The starting design was a 65-residue minibinder that laid two helices against a DUF2513 domain-containing protein from Pseudomonas.

Target sequence: MKRNMELIRALLTTVEALPDLDATLRPDQLEGYAPEAVTYHMLLLQQAGYLEVTVTEYVGEGLDCIARRLTWDGQAYLATLREPDEQA

Starting binder sequence: NSRRIRMMMLNIAKKYGDSKSPQTIQLLIDLLEYDLENNDELDDEEKQEIRDEIEYLEKRLKELQ

A model of the two together, with the target as the first chain:
Amino acid sequence: MKRNMELIRALLTTVEALPDLDATLRPDQLEGYAPEAVTYHMLLLQQAGYLEVTVTEYVGEGLDCIARRLTWDGQAYLATLREPDEQA
Amino acid sequence: NSRRIRMMMLNIAKKYGDSKSPQTIQLLIDLLEYDLENNDELDDEEKQEIRDEIEYLEKRLKELQ
Repeated sequence: MKRNMELIRALLTTVEALPDLDATLRPDQLEGYAPEAVTYHMLLLQQAGYLEVTVTEYVGEGLDCIARRLTWDGQAYLATLREPDEQA
Repeated sequence: NSRRIRMMMLNIAKKYGDSKSPQTIQLLIDLLEYDLENNDELDDEEKQEIRDEIEYLEKRLKELQ
């Protein structure tokens, strides 16, 4: 899979930085990326076990995806994505 | 590289594909089209499975409108 690694890193970084347990990230809140692309990667990362996402279907609004927090595996995965950048 | 991971978006689309919400059906179509364009791990048979699901969802979308 040629995933958008910049989007993945930005998404996981933004969720990691959420200020408290009640804070969430919606797909339209990740600046610089189309909400459809963000939704795709949220679902991908949820299924991979890296991201906790609440998926709810609302009448009239459709399927809603909200990122809540990184899992323990997600934190480790993000660390692997950052290591070269942070050392530079 | 398991098939489960490669076909993850199709599995999600099938989970929600019985929705009565046109907005949900349209989102699923958009996600599957994104997968076809961006998931370079799919072989031709896997791509065809995704296209077949898109066709099914498009029919459902017409029925809901």

All structures and changes in binding described here were predicted, not measured.

On binder helix 1, M8, M9 and I12 covered target Y40, L43, L44 and Q47, while Y16 reached the target strand residues V55 and L63. Helix 2 ran from target E57 and L63 to Y40, which it surrounded with binder L31, Y34 and D35. The following loop met the target's N-terminus. Each mutant was made from, and compared with, the best design so far, called the baseline.

With M9Y and Y34M, predicted binding went down sharply. Binder M9 had rested on target Y40, and Y34 on target A37, Y40 and H41. The mutant could not be placed reliably, leaving open whether added bulk at position 9 or the lost ring at 34 was responsible.

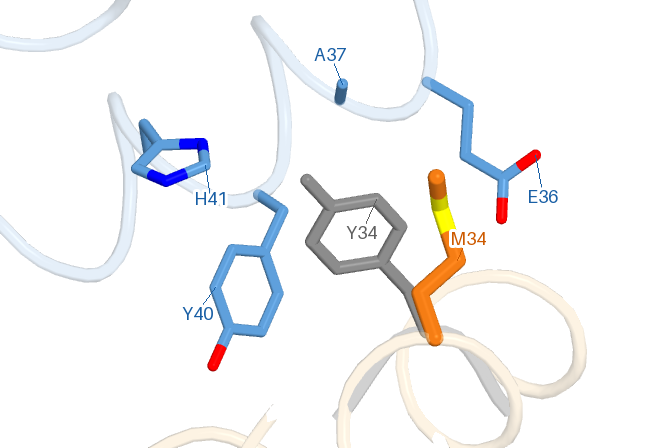
Y34M is overlaid on the baseline pose near target A37, Y40 and H41, with the old side chain gray, the new one orange and target residues blue. The close-ups each come from a single predicted structure, whose polar contacts are dashed; only those that persist from model to model count as bonds in the text.

Introducing M9K and L31M greatly lowered predicted affinity. Both original residues had touched target Y40, with L31 also meeting target T39. No dependable binding mode emerged, perhaps because lysine brought a charge to a largely nonpolar patch, although the swaps were not separated.

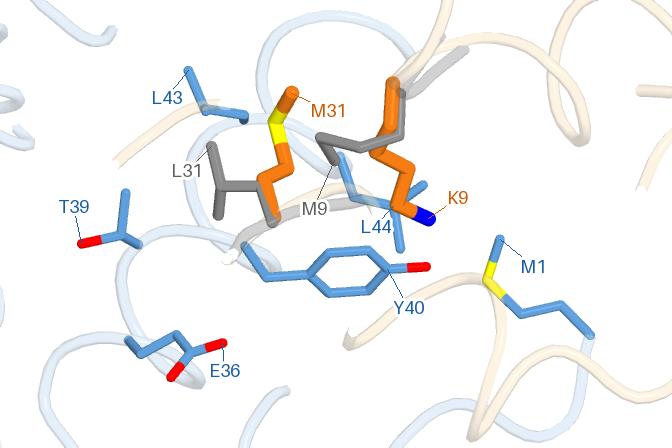
L31M and M9K are overlaid on the baseline pose beside target T39, Y40 and L43.

The binder with L27M and L31E was predicted to underperform the baseline by far. These helix 2 leucines had covered target L63, T39 and Y40, and the mutant's position was uncertain. The cost of burying a carboxylate at position 31 was a plausible cause.

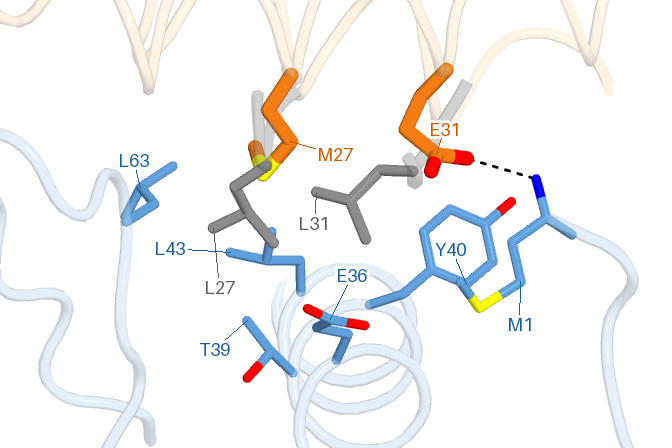
L31E and L27M are shown with target T39, Y40 and L63.

Bearing M8F and Q23R, the binder was expected to bind more strongly, and it became the baseline. F8 kept methionine's contacts with target L44 and Q47 and added L43, while R23 lay against target E61 as glutamine had. Binder I12 lost its packing against target Q47, and T24 against target E57. The ring may have filled the surface better, and arginine may have suited the nearby acid, but neither swap could be credited alone.

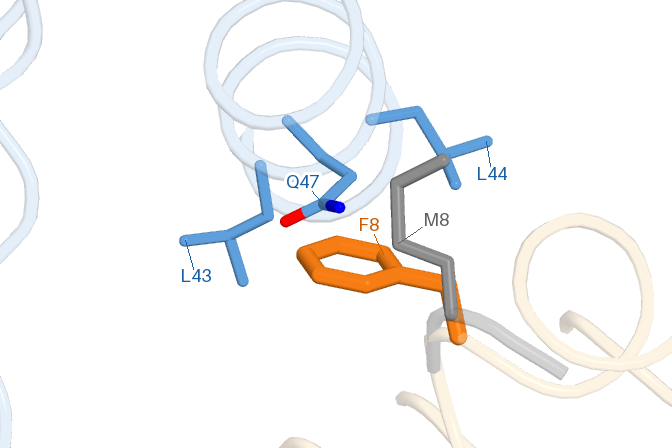
M8F is shown with target L43, L44 and Q47.

The D30A swap helped predicted binding and was carried forward. On helix 2, D30 had held a negative charge close to target E36. Alanine still touched E36, and binder M9 gained a contact with target L44. Relief of charge repulsion was the likely explanation.

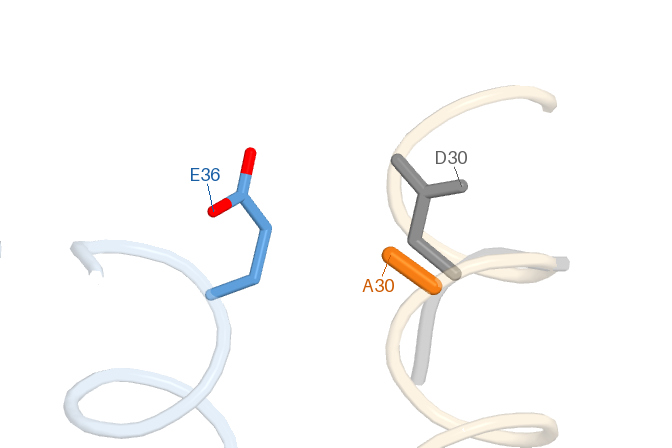
D30A is shown beside target E36.

For F8M with L31I, computed binding deteriorated severely. The restored M8 touched target L43 and Q47 but not L44, and I31 only grazed target T39, Y40 and L43. Isoleucine branches closer to the backbone than leucine and may have fitted poorly, though packing loosened at both sites.

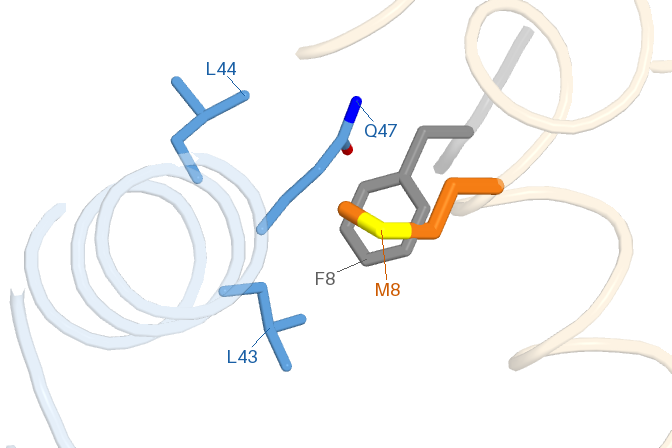
F8M is shown with target L43, L44 and Q47.

With M9E, predicted binding fell steeply, and no reliable complex was obtained. Binder M9 had nestled among target Y40, L43 and L44. This single swap suggested that the hydrophobic patch could not accommodate a carboxylate in place of methionine.

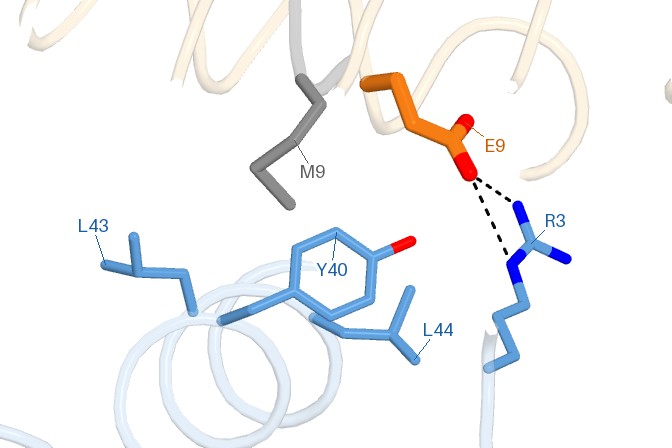
M9E is shown among target R3, Y40, L43 and L44.

Introducing Y16T and S21D reduced modelled affinity drastically and left the binder's placement unresolved. Y16 had leaned on target E57 and L63, while the binder loop residue S21 had skimmed target Y58 and G60 to G62. Losing the ring, adding an acid near target E61, or both could have been to blame.

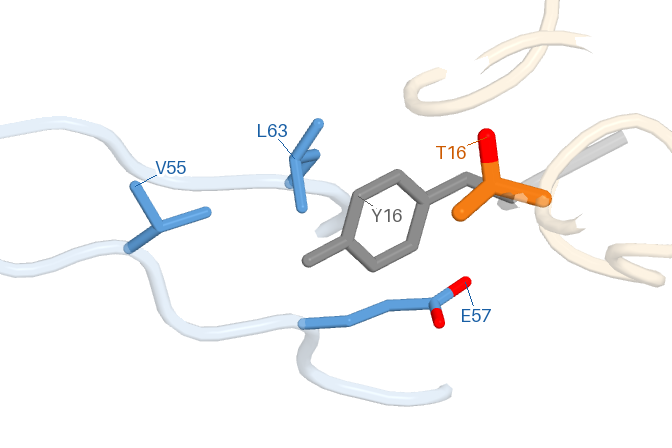
Y16T is overlaid on the baseline pose near target V55, E57 and L63.

The binder with L27S roughly matched the baseline in predicted binding and was not kept. Serine gave up leucine's contacts with target E36, T39 and L63, and other losses included the hydrogen bond from binder T24 to the target L63 backbone. New helix 1 contacts, from I5 to target Q47 and A48 and from F8 to target Y40, may have compensated.

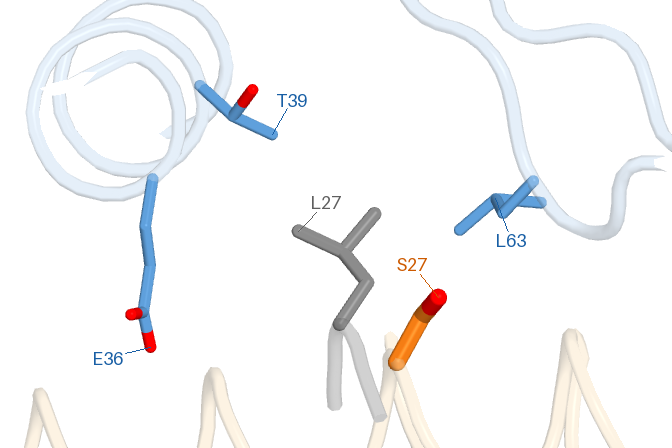
L27S is shown with target E36, T39 and L63.

Bearing T24M and D35M, the binder was predicted to bind far less strongly. T24 had hydrogen-bonded to the target L63 backbone, and D35 to target Y40. Methionine is a poor substitute in either bond, so helix 2 may have lost anchors at both ends, but the modelled complex was too uncertain to confirm this.

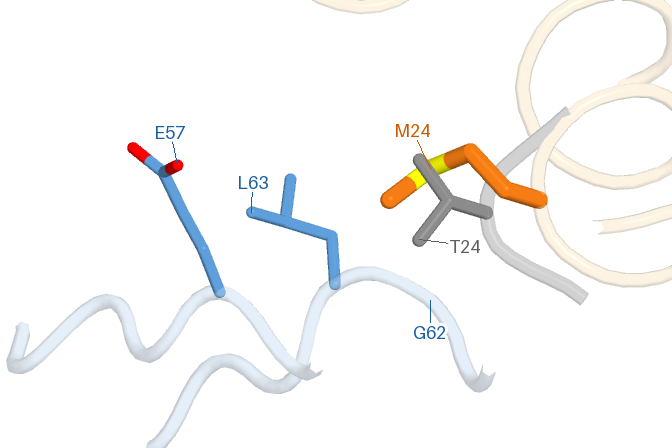
T24M is shown with target E57, G62 and L63.

The I5S and I12F pair helped computed binding and entered the baseline. Whereas I12 had only brushed target L43, F12 spanned target L43, V55 and L63, bridging helix and strands. S5 lightly touched target Q47, where I5 had lacked a stable partner, and binder N38 regained a backbone hydrogen bond with target K2. The contacts pointed toward the larger ring, although no mutant isolated it.

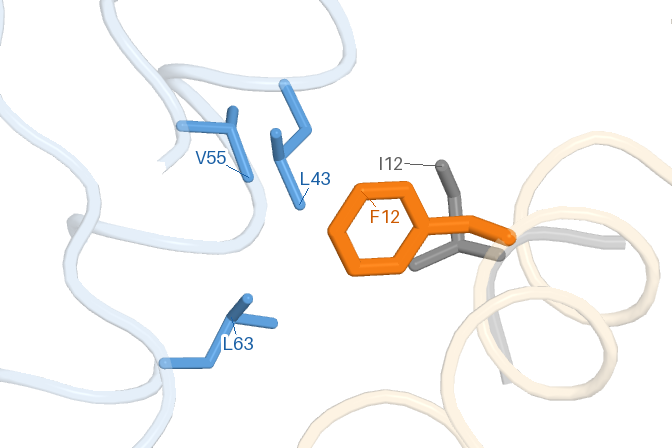
I12F is shown with target L43, V55 and L63.

For S19R with R23H, predicted binding deteriorated. In the binder loop, R19 replaced serine's hydrogen bond to target E57 with a salt bridge. However, binder T24 lost its own hydrogen bond to E57, and H23 scarcely reached target E61. The new charge pair apparently did not offset these losses.

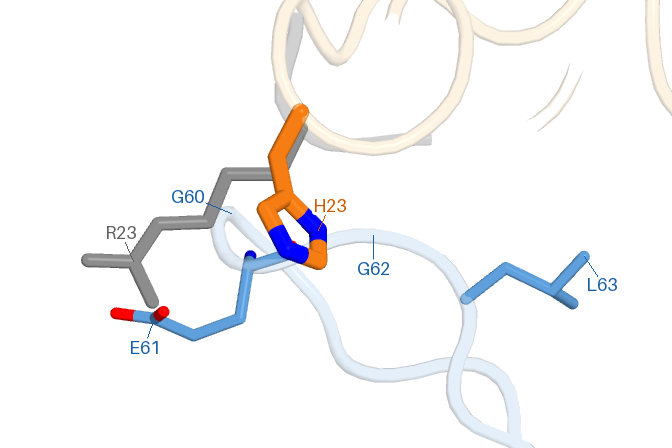
R23H is shown with target G60, E61, G62 and L63.

With M9P and L31I, modelled binding went down by a wide margin. P9 kept target Y40 but lost L43, and I31 again made only glancing contacts. Proline may also have distorted helix 1, since it lacks the backbone NH needed for helical hydrogen bonding.

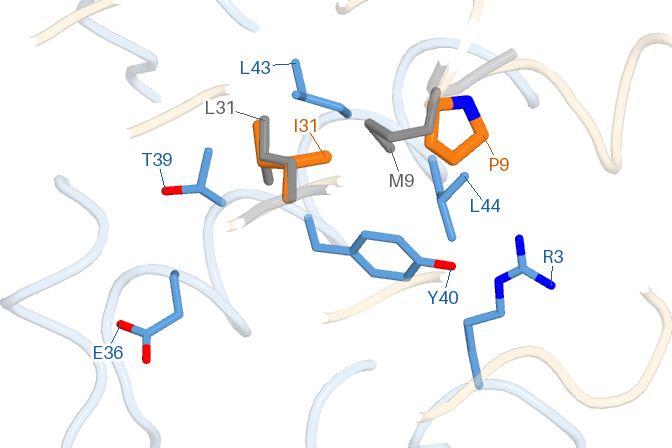
L31I and M9P are shown with target T39, Y40, L43 and L44.

Introducing D35Y lowered predicted affinity greatly. Tyrosine still lay against target Y40, but the hydrogen bond made by aspartate was gone. This helix 2 position seemed to need a compact partner for the target's hydroxyl more than extra aromatic surface.

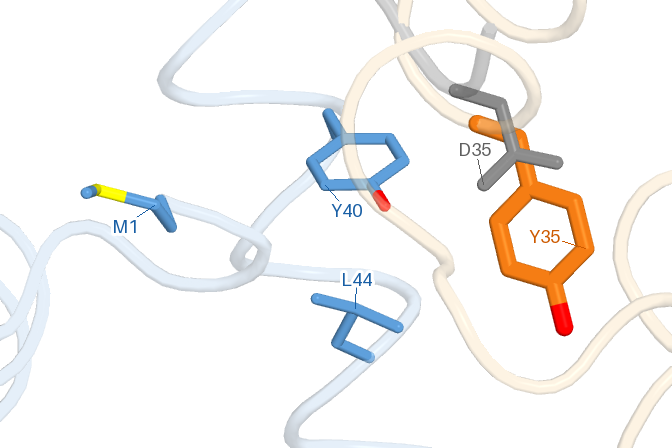
D35Y is shown with target M1, Y40 and L44.

The binder with E41L was computed to bind about as well as the baseline, which was retained. Binder E41, in the loop after helix 2, had touched target M1 and hydrogen-bonded to its backbone. Leucine made no lasting contact, implying that those interactions contributed little.

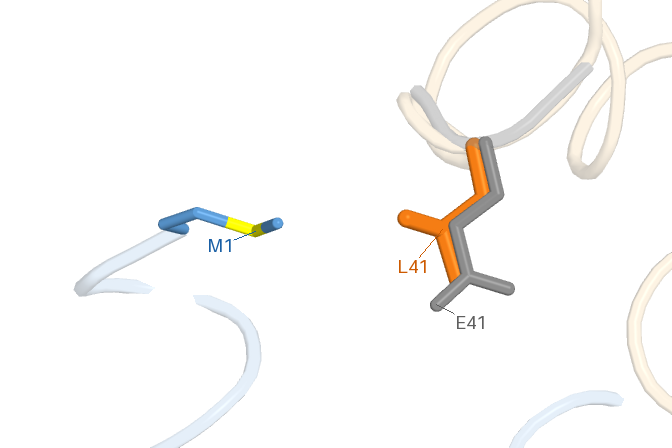
E41L is shown near target M1.

Bearing L31F, the binder was expected to bind less strongly. The ring kept target T39 and Y40 and added L43, but binder M9 lost target L43, Y34 lost target H41, and T24 lost its hydrogen bond to target E57. Despite new contacts from binder L27 and Y34 to target E36, the extra bulk appeared to unsettle the surrounding fit.

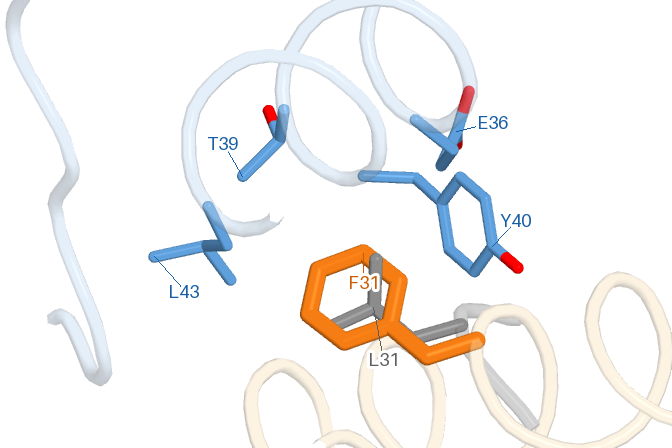
L31F is shown with target E36, T39, Y40 and L43.

The D40A and E41L pair was about neutral for predicted binding and was not adopted. Both binder loop residues let go of target M1, and binder N38 lost its bond to target K2, while Y34 gained one to target N4. The loop's hold on the N-terminus again looked dispensable.

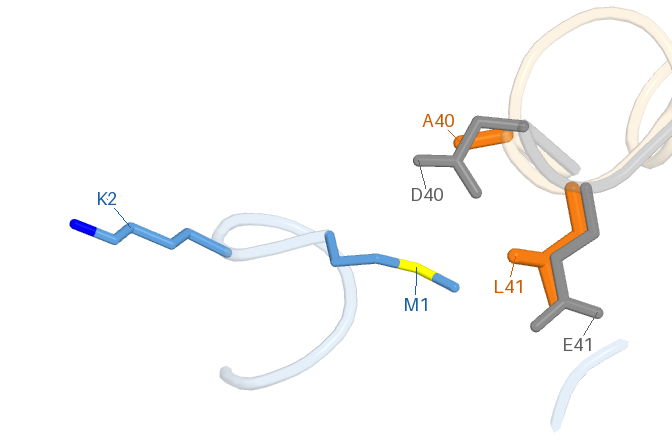
D40A and E41L are shown near target M1 and K2.

For D40W, modelled binding held roughly steady, and the baseline stood. Tryptophan traded aspartate's hydrogen bond and packing at target M1 for contact with target K2. Tolerance of both small and large residues suggested a peripheral position.

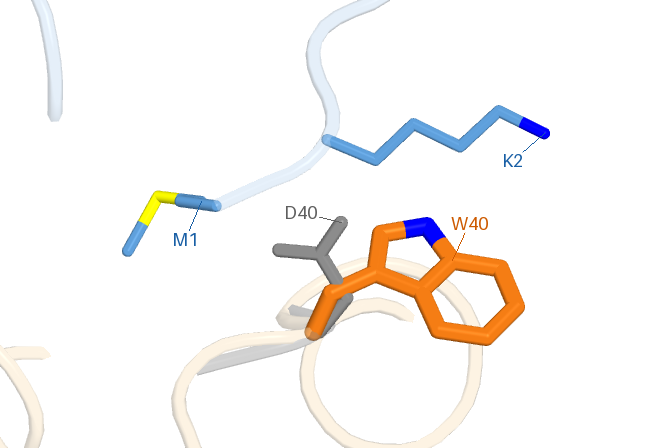
D40W is shown near target M1 and K2.

With F8M and L31F, predicted binding dropped sharply. M8 touched the same target residues as F8, F31 again reached target L43, and binder Y34 shifted from target A37 and H41 to E36. Because L31F alone had cost less, the ring at position 8 probably mattered, at least alongside F31, although the contacts at position 8 did not show why.

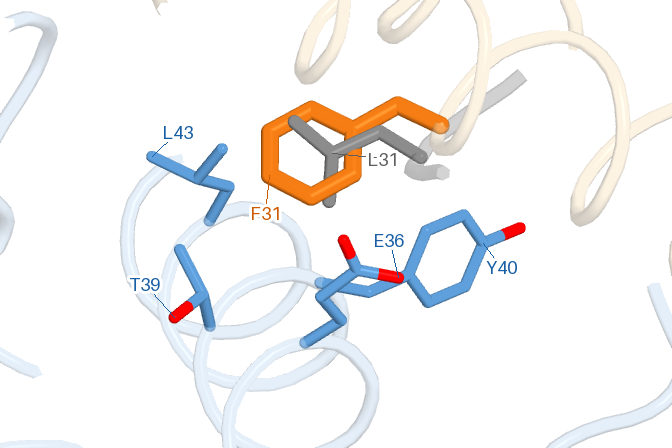
L31F is shown among target E36, T39, Y40 and L43.

The best design overall carried I5S, M8F, I12F, Q23R and D30A. It had a confidently modelled interface and was predicted to bind far better than the starting design.

Final binder sequence: NSRRSRMFMLNFAKKYGDSKSPRTIQLLIALLEYDLENNDELDDEEKQEIRDEIEYLEKRLKELQ

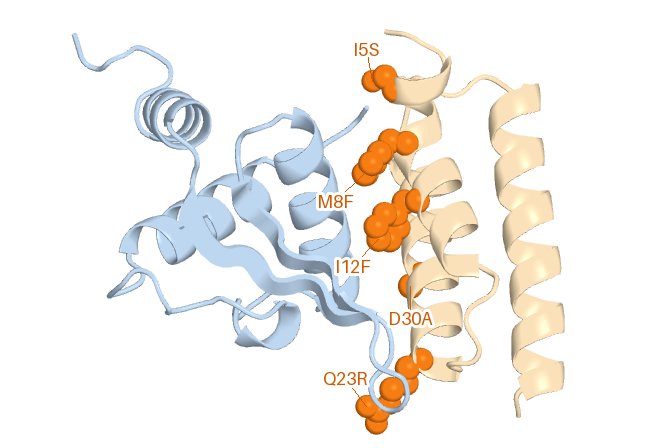
The final complex is shown with the target pale blue, the binder pale orange and side chains that differ from the start as orange spheres.

Taken together, the predictions favored hydrophobic coverage of target Y40, L43, L44, V55 and L63. On the binder, this came from phenylalanines at 8 and 12, methionine at 9, leucine at 31, and tyrosines at 16 and 34, though several of these were only changed in pairs. The favored polar anchors were binder D35 for target Y40 and, less certainly, S19 and T24 for target E57 and the L63 backbone. Near the target's acids, the best design placed alanine at 30 against E36 and arginine at 23 against E61.

Binder positions 27, 40 and 41 tolerated some swaps without gain. The predictions disfavored charge in the hydrophobic patch, an acid beside target E36, replacement of binder D35, and every mutant that altered binder M9 or L31.